Researcher: The target is a DUF6794 domain-containing protein, with the sequence MNKFLTPDEIAAVVFSRMNESDLNAVRTDAPTAEDMIRYHHGIGTSIRNEFGLWDAGNPHVKVDAAPNAQGVIDDPMFPDQVSHEILKKVWALVQTKTAA

The starting minibinder is SMNLIERFRFLIRRIERIYSDPDRDDYSFYFAMFLVYEKYKEHHGDPTVSELVDAFEKYFPDVDTDNEAFQIVLKALVNQ

Modeller: All structures and binding effects here are inferred by computation rather than observed.

Researcher: Does A32Y undermine what the starting binder already does well?

Modeller: Yes, severely, according to the prediction. Binder Ala32, in helix 2, rests against target His40 and His41. With tyrosine, no reliable binding arrangement emerges, perhaps because the ring is too bulky for that space.

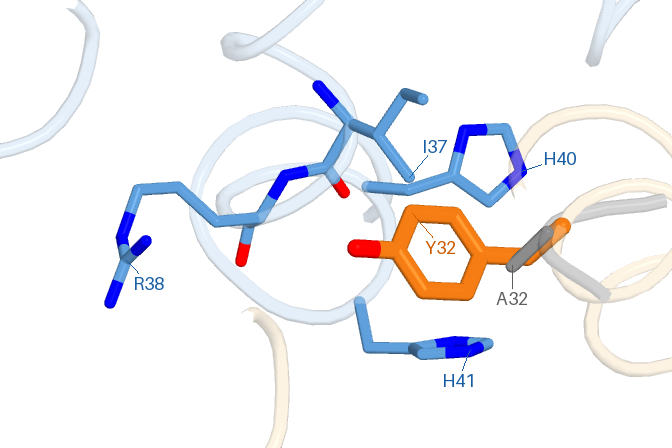
A32Y overlaid on the earlier pose near target His40 and His41, with the old side chain gray, the new one orange and target residues blue. Dashes in these pictures mark polar contacts in a single prediction; only those that persist from model to model count as bonds in the text.

Researcher: Does S28D improve complementarity with the target?

Modeller: No, predicted binding worsens sharply. Binder Ser28, also in helix 2, hydrogen-bonds to target Asp80. Aspartate leaves the placement uncertain, plausibly because it brings two negative charges together.

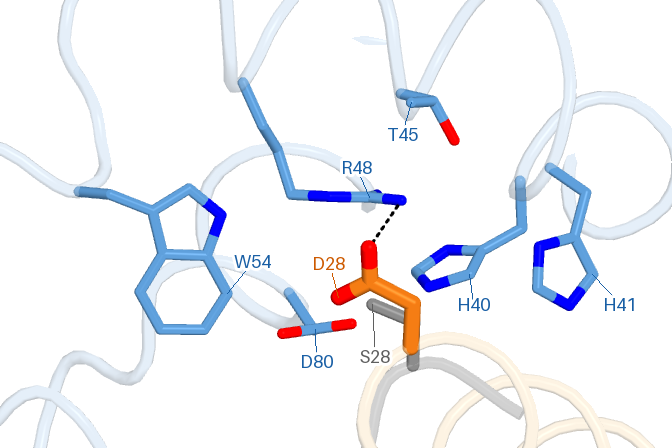
S28D with target Arg48 and Asp80.

Researcher: Should F60V keep, gain or lose binding?

Modeller: It is predicted to lose a great deal. Binder Phe60 sits in a loop and covers target Ile37, Arg38 and His41. Valine gives no dependable pose, and is probably too short to span that surface.

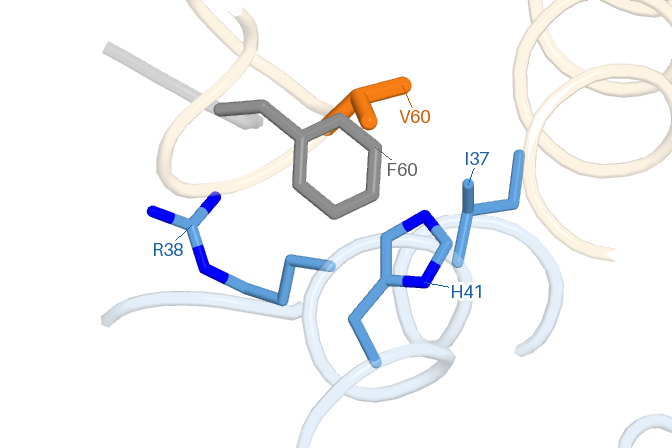
F60V overlaid on the earlier pose, with target Ile37, Arg38 and His41.

Researcher: What would S28P do to binding strength?

Modeller: I expect it to weaken binding greatly. The model cannot settle on a complex. Proline lacks the hydroxyl that bonds to target Asp80, and may also distort helix 2.

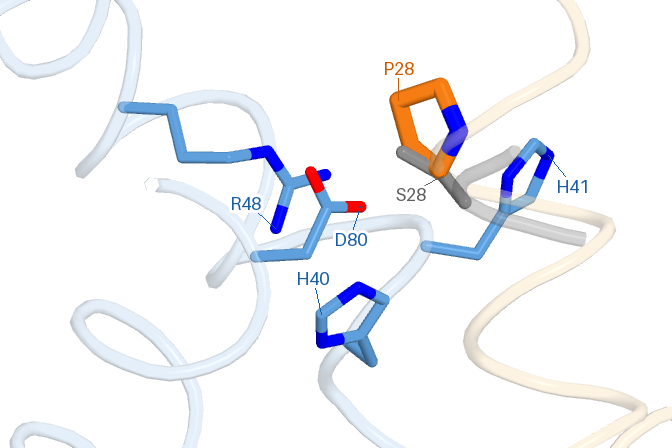
S28P with target His40, His41 and Asp80.

Researcher: Does S28N hurt binding?

Modeller: Yes, it is predicted to hurt badly, with no trustworthy pose. Asparagine is neutral and can donate hydrogen bonds, so polarity alone seems insufficient. Serine's size and geometry may be what suit target Asp80. The starting binder remains the working design.

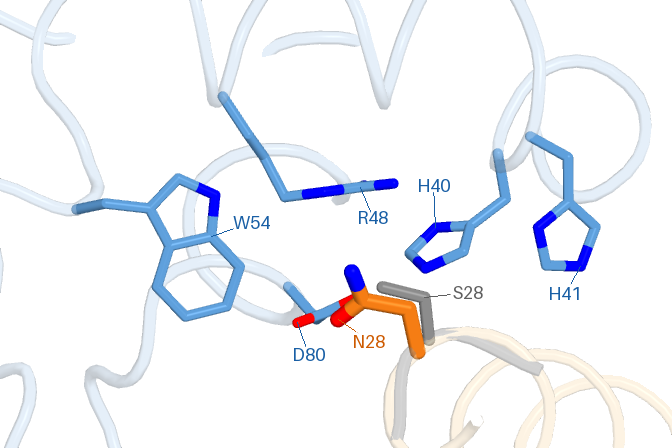
S28N overlaid on the earlier pose, with target Arg48 and Asp80.

Researcher: Does L35I undermine the working design?

Modeller: No, it builds on it in the prediction, and is carried forward. In helix 2, binder Leu35 touches target Ile37 and His84. Isoleucine, which branches nearer the backbone, retains only Ile37, and the binder shifts. Its Phe8 moves from target Phe78 to Met77, its Arg9 forms a salt bridge with target Asp75, and its Tyr27 meets target Pro76, while its Ala32 leaves target His40. The benefit may come from this repositioning.

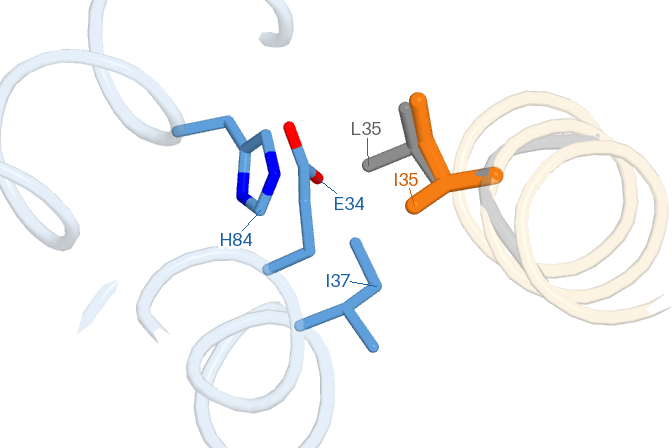
L35I with target Ile37 and His84.

Researcher: Does L4K improve complementarity?

Modeller: Yes, modelled binding improves. Binder Leu4, in helix 1, has no lasting contact with the target, whereas lysine forms a salt bridge with target Glu34. That pairing of opposite charges likely explains the gain, and Lys4 joins the working design.

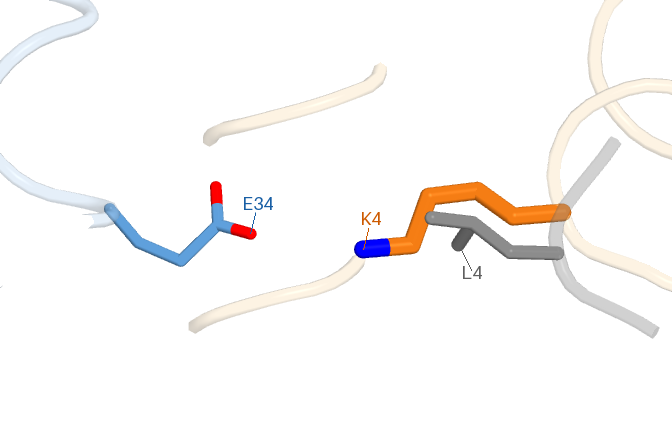
L4K with target Glu34.

Researcher: Should Y27F, I35L and K58Y together keep, gain or lose binding?

Modeller: A heavy loss is predicted. In the working design, binder Tyr27 in helix 2 grazes target Asp80, and binder Lys58 in helix 3 grazes target Arg38. Binder Ile35 now touches both Ile37 and His84 on the target. The candidate has no convincing pose, and although it reverses an earlier gain, no single substitution can take the blame.

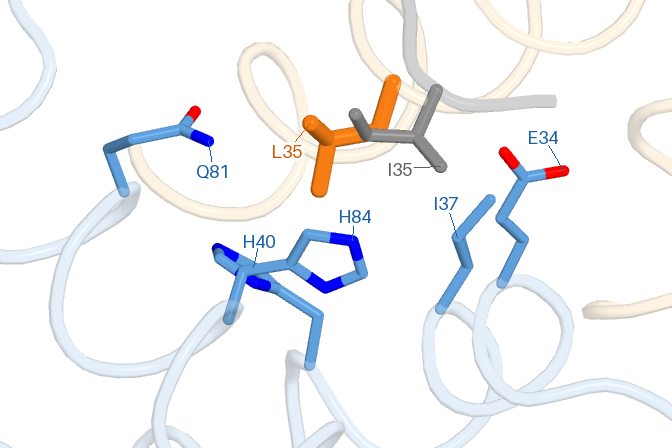
I35L with target Ile37 and His84.

Researcher: What would R24P do to binding strength?

Modeller: The prediction is much weaker binding, with the placement unresolved. Binder Arg24, in helix 2, lies against target Trp54. Proline may lack the reach to cover that ring as arginine does.

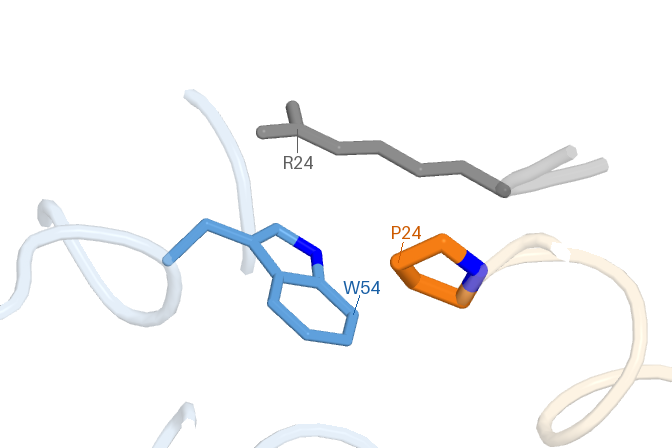
R24P with target Trp54.

Researcher: Does Y27F alone hurt binding?

Modeller: Yes, predicted binding falls. Without its hydroxyl, the binder's ring brushes target Met77 instead of Asp80. Target His41 also gains contact with binder Phe29 and loses it with Phe60. The hydroxyl may help hold the arrangement, though such light contacts leave the cause unclear.

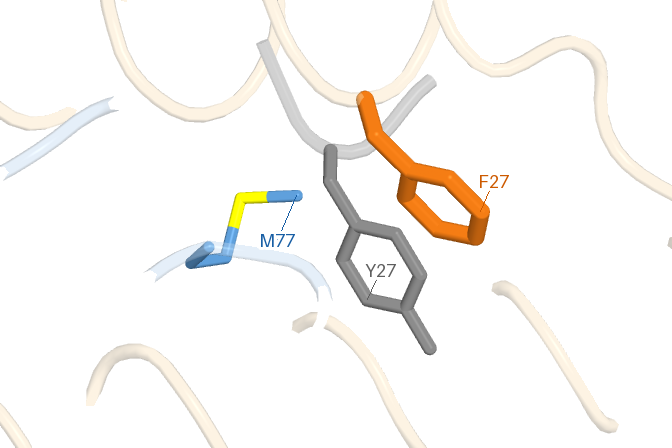
Y27F with target Met77.

Researcher: Do R24P, I35V and K58E together undermine the working design?

Modeller: Yes, the candidate is predicted to bind less well. Binder Pro24 loses target Trp54, and binder Glu58 lacks lysine's faint contact with target Arg38. Binder Val35 still reaches target Ile37 and His84. Their effects cannot be separated, and the contacts do not explain why the setback is smaller than with R24P alone.

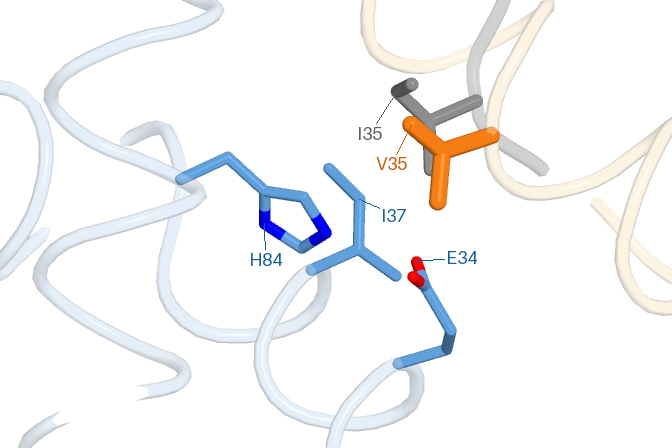
I35V with target Ile37 and His84.

Researcher: Does F31W improve complementarity?

Modeller: No, computed binding worsens. Binder Phe31, in helix 2, nestles among target Ile37, His40, Asp80, Gln81 and His84. Tryptophan keeps these except Ile37, and binder Ser28 switches its hydrogen bond from target Asp80 to His41. The larger ring probably disturbs the neighbouring fit.

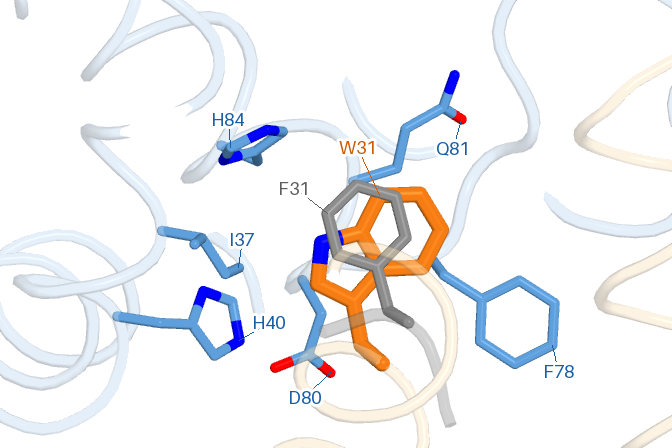
F31W with target Ile37, His40, Asp80, Gln81 and His84.

Researcher: Should S28R keep, gain or lose binding?

Modeller: It is expected to lose substantially. Binder Ser28 at this stage hydrogen-bonds to target Arg48 as well as Asp80, and arginine yields no credible complex. Its charge could complement Asp80, but it may crowd the site and repel Arg48. Together with aspartate, proline and asparagine, this suggests that the site needs a small hydroxyl-bearing residue.

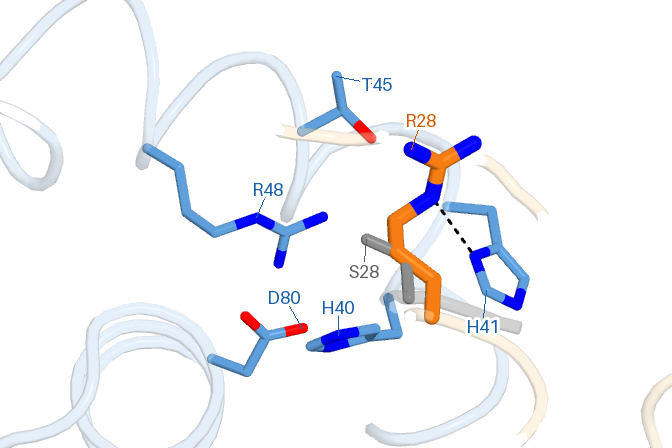
S28R with target Arg48 and Asp80.

Researcher: What would A32S, V49P and A76I together do to binding strength?

Modeller: They are predicted to strengthen it, and all three enter the working design. Binder Ala32 by now touches only target Ile37. Serine keeps that, adds contact with target His41 and hydrogen-bonds to it, while remaining far smaller than tyrosine. Binder positions 49 in helix 3 and 76 in helix 4 make no steady target contact before or after. The new bond is a plausible explanation, but effects on the binder's fold cannot be excluded.

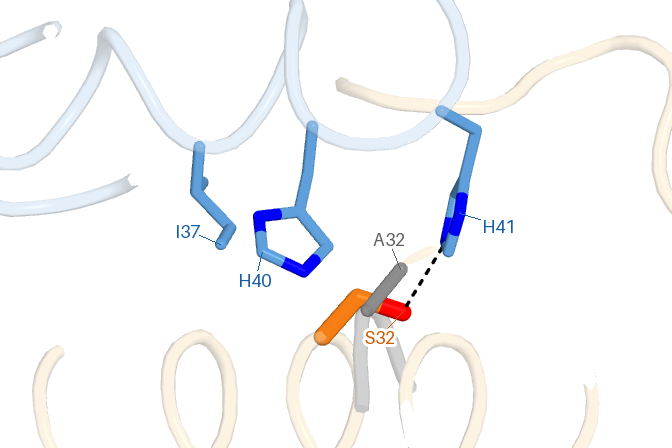
A32S with target Ile37, His40 and His41.

Researcher: Does R17K hurt binding?

Modeller: No, predicted binding is essentially unchanged. At this binder position in helix 1, neither residue steadily engages the target, and the positive charge is preserved. The working design keeps Arg17.

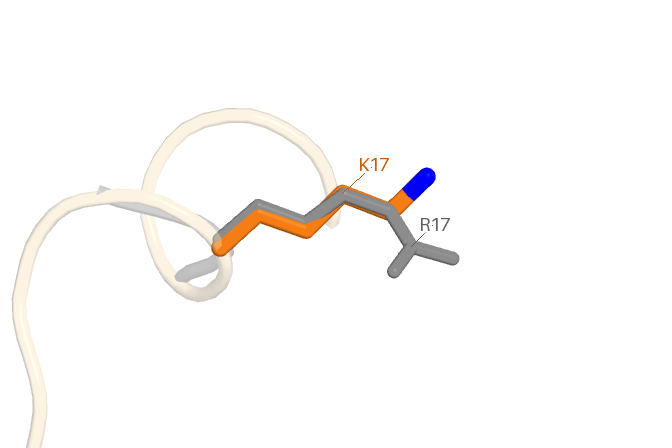
R17K with the old binder overlaid on the new pose, and no target residue close enough to draw.

Researcher: Does F8L undermine the working design?

Modeller: No, it is predicted to build on it, and is retained. Binder Phe8, in helix 1, leans on target Met77, and leucine touches both Met77 and Gln81. Binder Ile12 gains target Pro76 and Met77, and binder Tyr27 also settles against Met77, although binder Ser28 loses its bond to target Arg48. The smaller side chain may let its neighbours close around this nonpolar target loop.

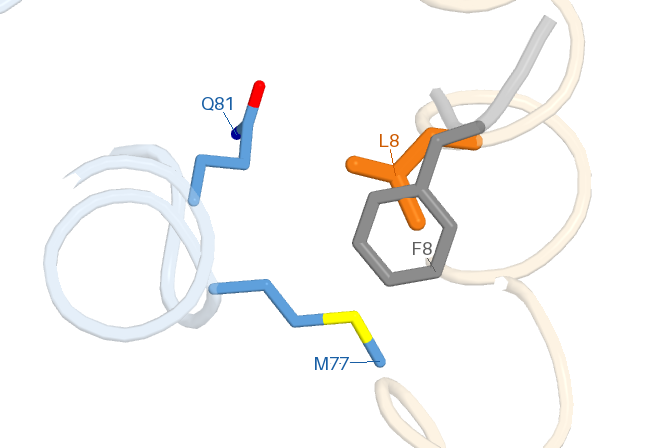
F8L with target Met77 and Gln81.

Researcher: Which design is best overall?

Modeller: The one carrying L4K, F8L, A32S, L35I, V49P and A76I. It is predicted to bind far better than the start, with a confidently modelled interface. Its sequence is SMNKIERLRFLIRRIERIYSDPDRDDYSFYFSMFIVYEKYKEHHGDPTPSELVDAFEKYFPDVDTDNEAFQIVLKILVNQ

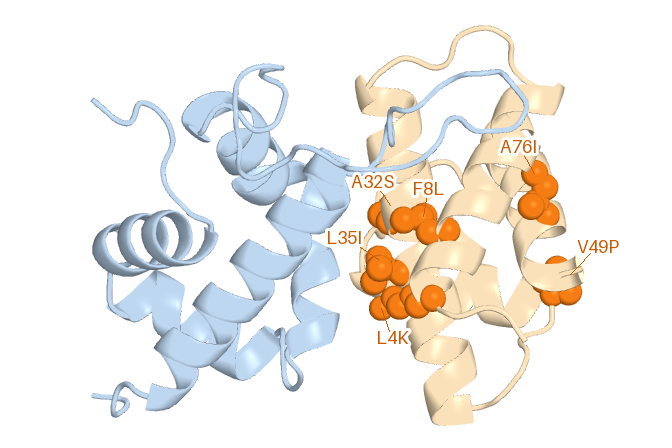
The final complex, with the target pale blue, the binder pale orange and side chains that differ from the start as orange spheres.

Researcher: What does this target want from a binder?

Modeller: The predictions favor an interface centred on binder helix 2, with closely matched side-chain sizes. That means serine at 28 for target Asp80, phenylalanine at 31 among target Ile37, His40, Gln81 and His84, and isoleucine at 35 against target Ile37 and His84. Position 32 appears to need something small, with serine able to bond to target His41.

Around that centre, they favor binder Leu8, Ile12 and Tyr27 over the target's Pro76 and Met77 loop, binder Arg24 against target Trp54, and binder Phe60 across target Ile37, Arg38 and His41. Binder Lys4 supplies a positive charge for target Glu34. Binder Lys39 and Tyr59 engage target Asp35, though neither is varied here.

The predictions argue against replacing binder Ser28, putting bulkier rings at 31 or 32, shrinking Phe60, removing the hydroxyl of Tyr27, or placing proline at 24.